# Side-chain swaps in a minibinder against a bacterial cysteine hydrolase

The target was a bacterial cysteine hydrolase: MEIEKNSALLVIDIQQEDFLLKGLKVDTLYLIGGLTDVCIHYTAVDAHQHDYHLRVVTDAVAGSSEEAHRYALKAIQYLQRDALITVKDVEDE

The starting binder was: GLNGVFKFDEDSDTLIDEDGEEYPIEAVFSEPFEKMLKANGNEKKDKKVFKNMKRFAKVMKKKLKKQQ

This is the structural model for those sequences.
């Protein structure tokens, strides 16, 4: 899998303040960090509403529980069908 | 902080934040960040996930350089 050139990496801390997503001059955001079901999910929704292409790295995000993690990822995929990726998929090209 | 929005420097193993400050990839994925993740999740699984965060940043940089 190729990496989008016009992109930024969002490293999300569990207790972070809101990112200023407007005006980043990219079309694609790669999300890693935690928690999947809290800050990752909130940031993904906000990024989607700002018309960014989402790329959530599912094996590089940590959830508060396995169940909460899975449900948050499904919700993100509902926003954008192609949003869910893995480190493994990127490396294996 | 330890978190943020980053772009990659073309010539080094650094990430560039919104203010133009450069950080080694290793500095972004530091022990305080790892401990915070583990305190709020499943410690065993989160150790592997944290390793994957650093691994993804390195792979992303390598691919962006190679794909040019």
């Amino acid at each position: 899998m190729e990496i989008e050139k016009n992109s930024a990496l969002l490293v999300i801390d569990i207790q972070q303040e809101d990112f200023l997503l407007k005006g980043l001059k990219v079309d694609t955001l790669y999300l890693i960090g935690g928690l999947t079901d809290v800050c990752i999910h909130y940031t993904a929704v906000d990024a989607h509403q700002h018309d960014y292409h989402l790329r959530v790295v599912t094996d590089a995000v940590a959830g508060s529980s396995e169940e909460a993690h899975r449900y948050a990822l499904k919700a993100i995929q509902y926003l954008q069908r192609d949003a869910l990726i893995t480190v493994k998929d990127v490396e294996d090209e | 902080g330890l978190n943020g929005v980053f772009k990659f420097d073309e010539d080094s193993d650094t990430l560039i934040d919104e203010d133009g400050e450069e950080y080694p990839i290793e500095a972004v994925f530091s022990e305080p960040f790892e401990k915070m993740l583990k305190a709020n999740g499943n410690e065993k699984k989160d150790k592997k996930v944290f390793k994957n965060m650093k691994r993804f940043a390195k792979v992303m940089k390598k691919k962006l350089k190679k794909q040019q």

Every structure and binding effect described here was predicted by computation, not measured.

## K7R and K63Q

With K7R and K63Q in the binder, predicted binding was unchanged. R7 lost lysine's hydrogen bond to the target's L24 backbone. Q63 gave up a salt bridge to target E93 but kept backbone hydrogen bonds, perhaps making the charge dispensable. The starting binder remained the working design.

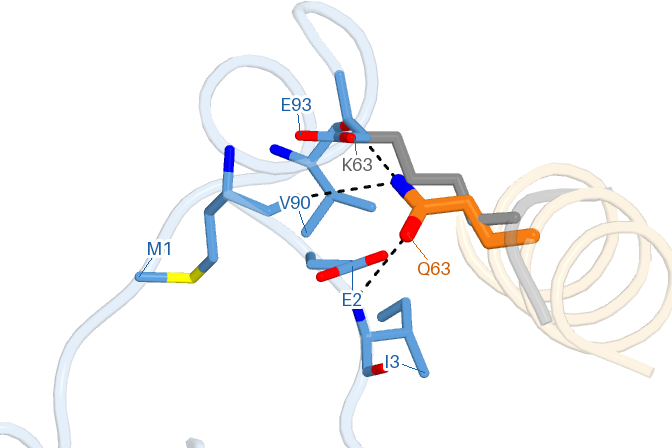
K63Q near target M1, I3, V90 and E93, with the old side chain gray, the new one orange and target residues blue. Dashes in these pictures mark polar contacts in a single prediction; some don't hold up in repeat predictions, and the text doesn't count them.

## A57K and L64A

This design ranked far lower. On the binder's second helix, L64 had rested against target I3 and K5, and alanine lost both. K57 found no lasting contact, so either swap could have been responsible.

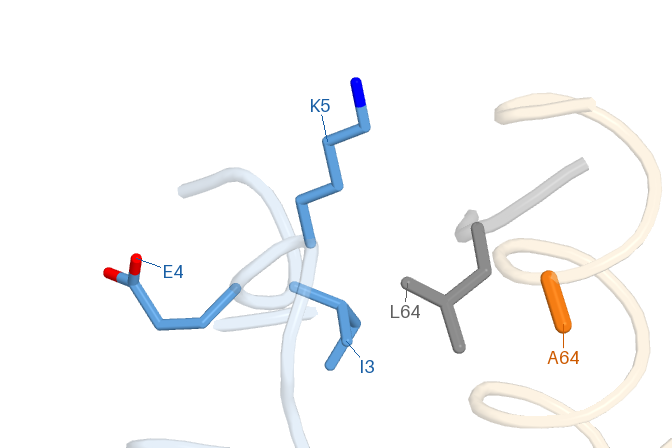
L64A beside target I3, E4 and K5.

## M53F and R55F

Together, M53F and R55F were predicted to be very harmful. Binder M53 had nestled against target I32, G33 and A60, while R55 formed a salt bridge with target E91, which phenylalanine cannot do. No reliable pose emerged to show what replaced these contacts.

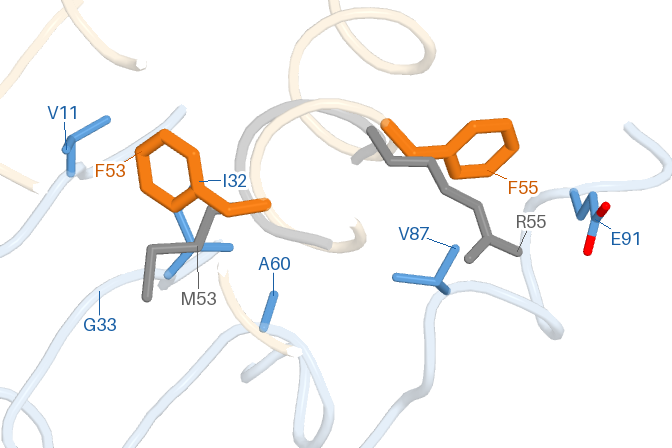
M53F and R55F with target I32, G33, A60, V87 and E91.

## F6M and M36L

Predicted binding held steady with F6M and M36L. In the binder's first strand, F6 had paired with the target's L9 backbone and touched V11, whereas methionine only grazed the target. L36, still hydrophobic, kept methionine's contact with target I14.

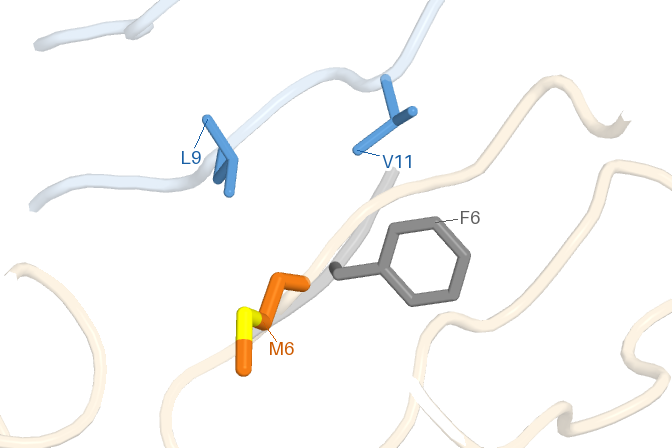
F6M beside target L9 and V11.

## K7I and M53F

The design carrying K7I and M53F ranked worse. Binder I7 lost the hydrogen bond to target L24. F53 reached target V11, while the binder's F29 and F33 lost their hold on it. The ring may have displaced its neighbors, though its effect was not isolated.

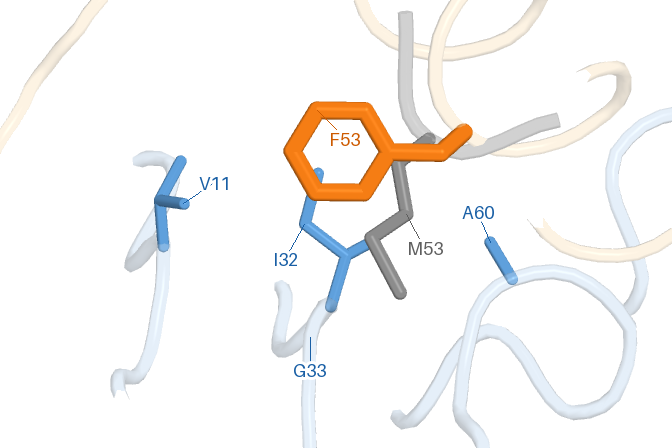
M53F among target V11, I32, G33 and A60.

## N3M and K7R

These swaps were predicted to be harmless. In the binder's opening loop, methionine kept asparagine's contact with target D13 and added I12, while R7 again let go of target L24.

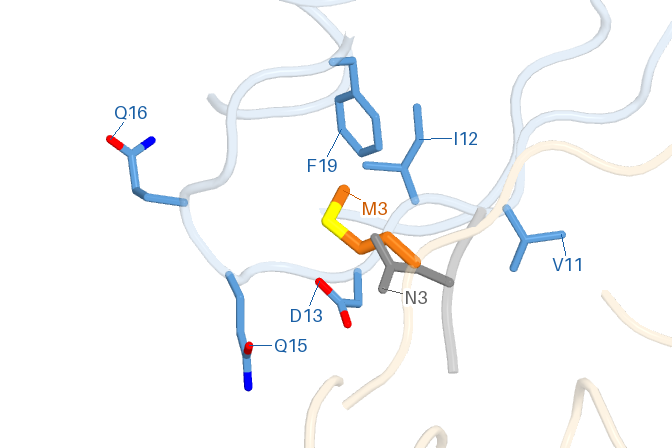
N3M near target I12 and D13.

## F56A and Q67Y

With F56A and Q67Y, the design was expected to be a weaker binder. Its F56 had filled a hydrophobic patch formed by target I3, L9, Y30, V57, I85, V87 and V90, and alanine was too short to do so. Y67 also traded a hydrogen bond to the target's I3 backbone for contact with K5.

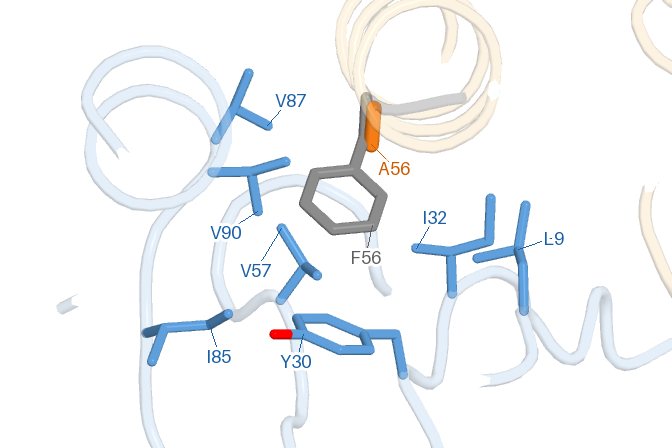
F56A facing target L9, Y30, V57, I85, V87 and V90.

## F6Y and K63Q

This pair ranked level with the working design. Binder Y6 preserved phenylalanine's backbone pairing with target L9 and its contact with V11. Q63 again bonded to the backbone of target M1, I3 and V90.

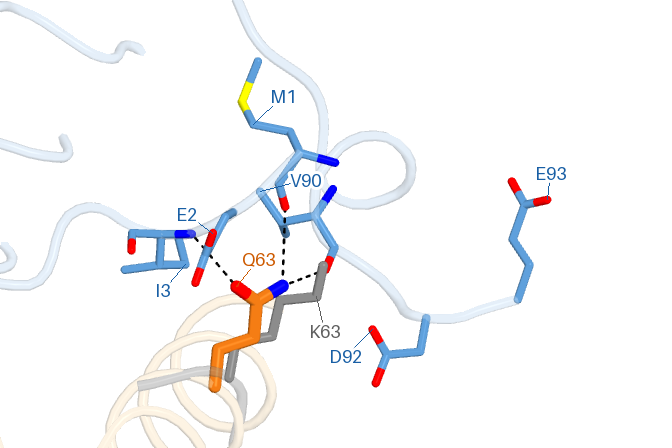
K63Q near target M1, I3, V90 and E93.

## N3E and F56Y

Predicted binding was sharply reduced by N3E and F56Y, and the binder's placement became uncertain. Glutamate may have been repelled by target D13, or tyrosine's hydroxyl may have suited the hydrophobic patch poorly. The design could not separate these possibilities.

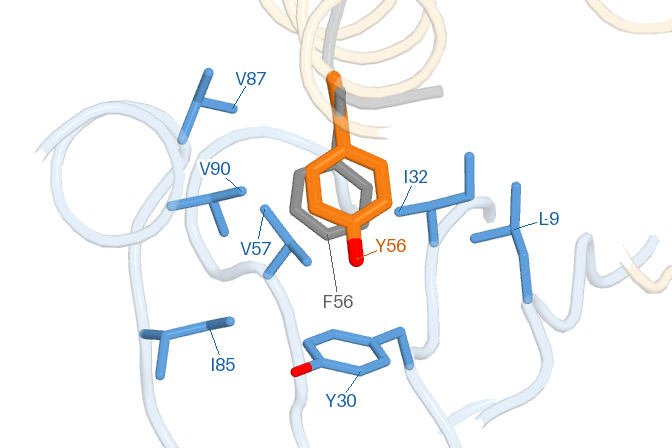
F56Y with target L9, Y30, V57, I85, V87 and V90.

## F6Y and F56A

The combination of F6Y and F56A ranked lower. Binder Y6 kept its contacts, but A56 left the hydrophobic patch largely empty and the pose moved. Since F6Y had been tolerated earlier, losing the ring at position 56 was the likelier cause.

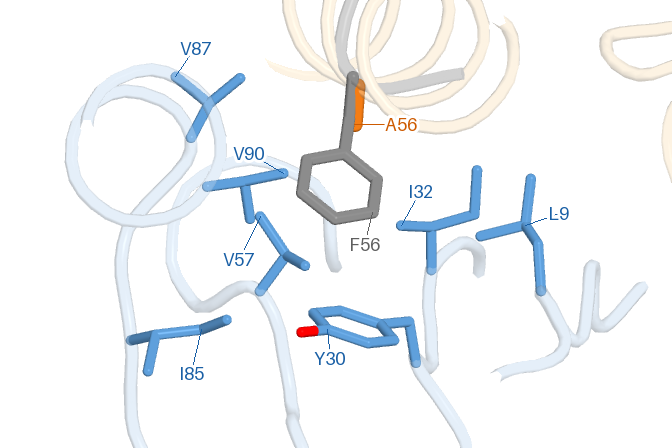
F56A opposite target L9, Y30, I32 and V87.

## G4A and F56M

G4A and F56M left predicted binding about where it was. Binder A4 retained the backbone pairing with target V11. M56 covered target Y30, I32, V57, V87 and V90, suggesting that hydrophobic bulk mattered more here than an aromatic ring.

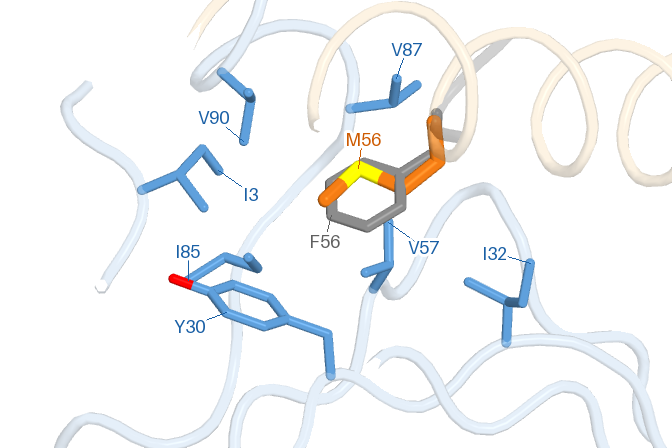
F56M against target Y30, I32, V57, V87 and V90.

## K63Q and L64Y

This design ranked neither higher nor lower. Binder Q63 behaved as before. Y64 lost leucine's contact with target I3 but stayed against K5 and hydrogen-bonded to its backbone, possibly an even trade.

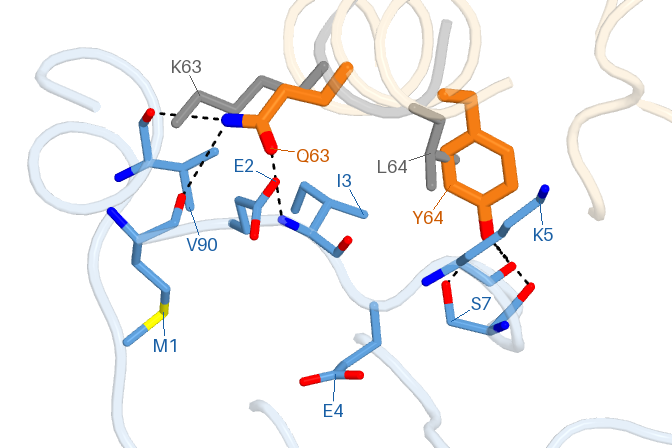
K63Q and L64Y beside target M1, I3, K5 and V90.

## N3G and P32V

Predicted binding was greatly improved with N3G and P32V, and this became the working design. In the binder's first helix, P32 had made no lasting contact, whereas valine settled against target D13 and G33. G3 largely gave up asparagine's contact with D13.

The pose moved and the binder's strand slid, pairing G4 with target D13 instead of V11, and F6 with target V11 instead of L9. Valine's packing or glycine's flexibility may have helped, but neither was tested alone.

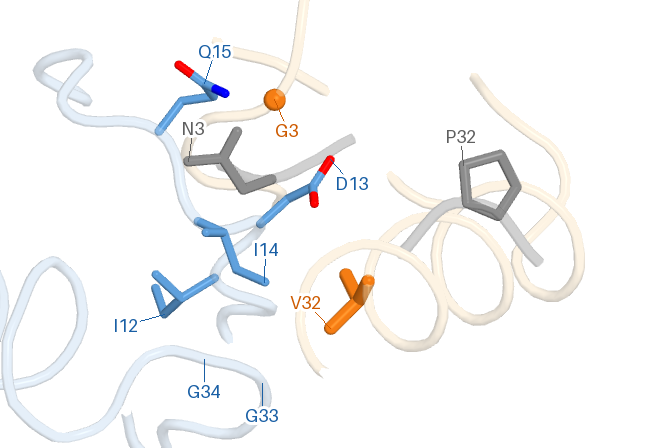
N3G and P32V near target D13, Q15 and G33, with the old binder superimposed on the new pose.

## F8Y and N40W

These swaps were predicted to be very harmful. Binder Y8 lost phenylalanine's backbone pairing and packing with target L9. N40 had hydrogen-bonded to the target's G63 backbone, whereas bulky tryptophan only leaned on L35, A62 and G63. The pose changed, and other strand pairings broke too.

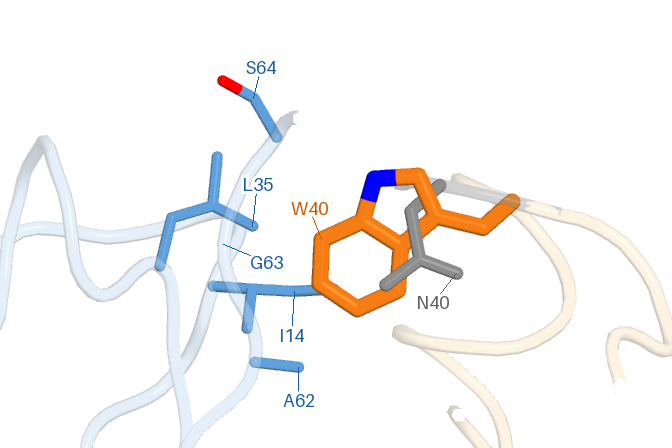
N40W near target L35, A62, G63 and S64, with the old binder superimposed on the new pose.

## E18V and M53R

The design with E18V and M53R ranked far worse. In a binder loop, V18 lost glutamate's contact with target F19. R53 bonded to the backbone of target G33 and A60 but left I32, and the strand slid back to its starting register. Burying a charge may have cost more than those bonds returned.

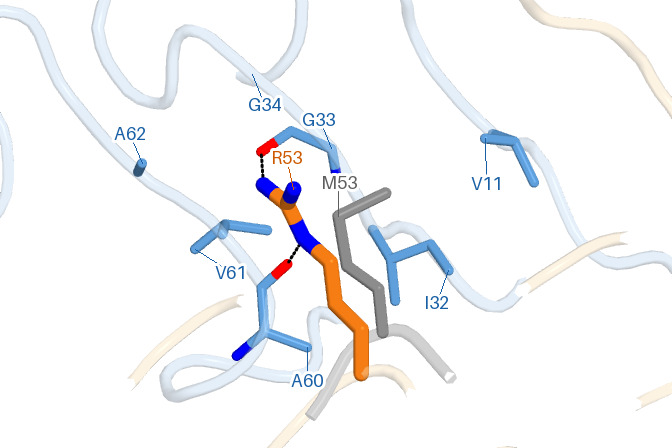
M53R among target I32, G33 and A60.

## K35D and K63Q

With K35D and K63Q came an expected stronger binder, and both swaps entered the working design. Binder Q63 hydrogen-bonded to the backbone of target I3 and V90. D35 replaced a salt bridge to target D13 with a like charge nearby, which would normally be unfavorable. The contacts did not explain the gain.

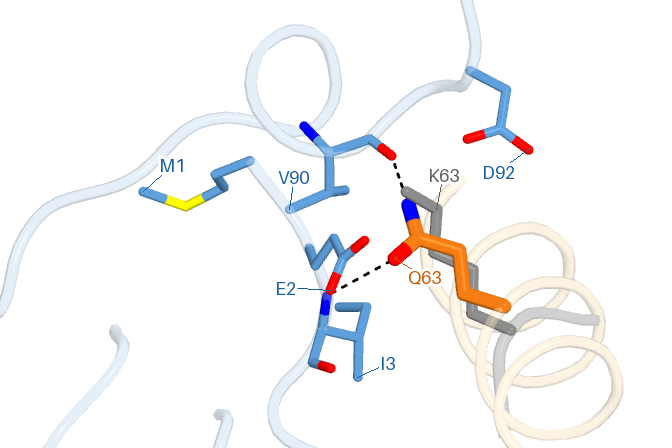
K63Q near target M1, I3 and V90.

## E31K and M53Y

Predicted binding was unchanged by E31K and M53Y. Binder K31, like glutamate, only brushed target D13. Y53 kept methionine's contacts with target I32, G33 and A60, so a ring could fit here, at least in this design.

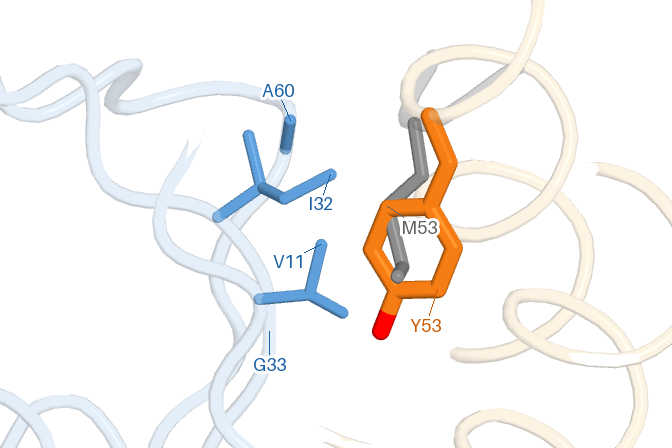
M53Y beside target I32, G33 and A60.

## K7L and Q63A

This pair was predicted to be harmless. Binder L7 lay against target L10, as lysine had. A63 lost glutamine's hydrogen bonds but still touched target I3, and new bonds from binder Q67 to the target's E4 and K5 backbone may have compensated.

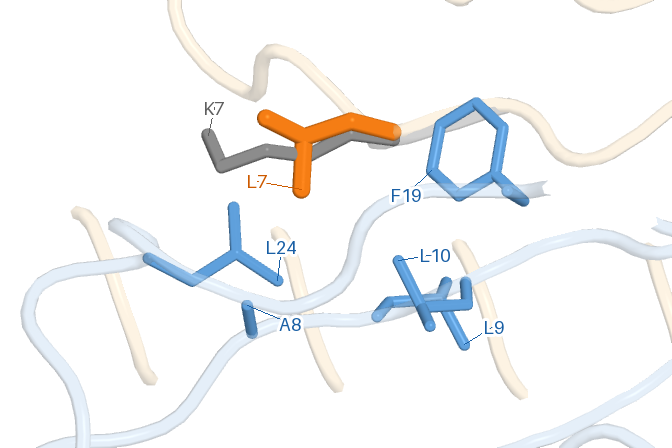
K7L beside target L10.

## K7R and E22K

The design with K7R and E22K ranked higher, and both swaps were kept. Binder R7 gave up contact with target L10, and position 22, in the binder's third strand, had no lasting target contact before or after. Binder D35 newly touched target Q15, but the contacts offered no clear explanation.

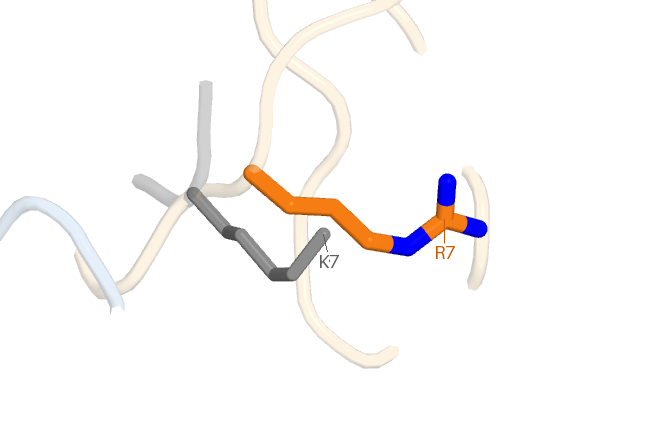
K7R, with the old binder superimposed on the new pose and no target residue near enough to draw.

## The resulting design

That last working design was the best overall: GLGGVFRFDEDSDTLIDEDGEKYPIEAVFSEVFEDMLKANGNEKKDKKVFKNMKRFAKVMKKQLKKQQ

It carried N3G, K7R, E22K, P32V, K35D and K63Q, and ranked far above the start. Its interface was confidently modelled, with the strand in its starting register.

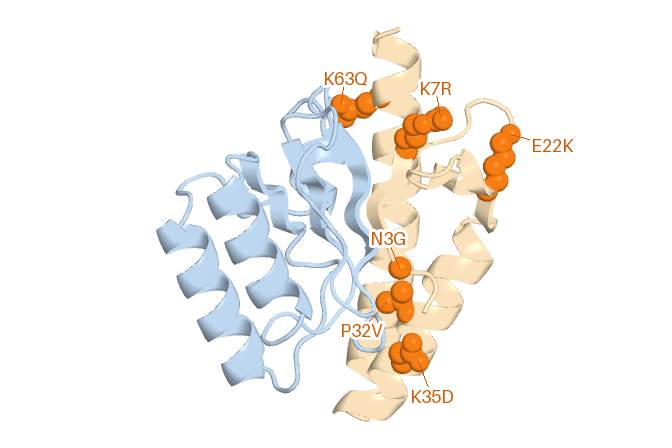
The final complex, with the target pale blue, the binder pale orange and side chains that differ from the start as orange spheres.

## What this target wants

The predictions favored a large hydrophobic side chain at binder position 56, phenylalanine or methionine, against the patch around target Y30, V57 and V90. Position 53 suited methionine against target I32, G33 and A60; rings there gave mixed results. Binder M60 and L64 extended the packing to target I3, while R55 and K45 formed salt bridges with target E91 and E66.

The binder's first strand paired with the target through positions 4 and 6, and tolerated several side chains at 6 and 7. Glycine at 3 with valine at 32 brought the largest predicted gain, while position 63 needed no positive charge.

The predictions argued most clearly against alanine at binder position 56. Tyrosine at 56, arginine at 53, phenylalanine at 55, tryptophan at 40 and alanine at 64 also warranted caution, although each shared its lower ranking with a second swap.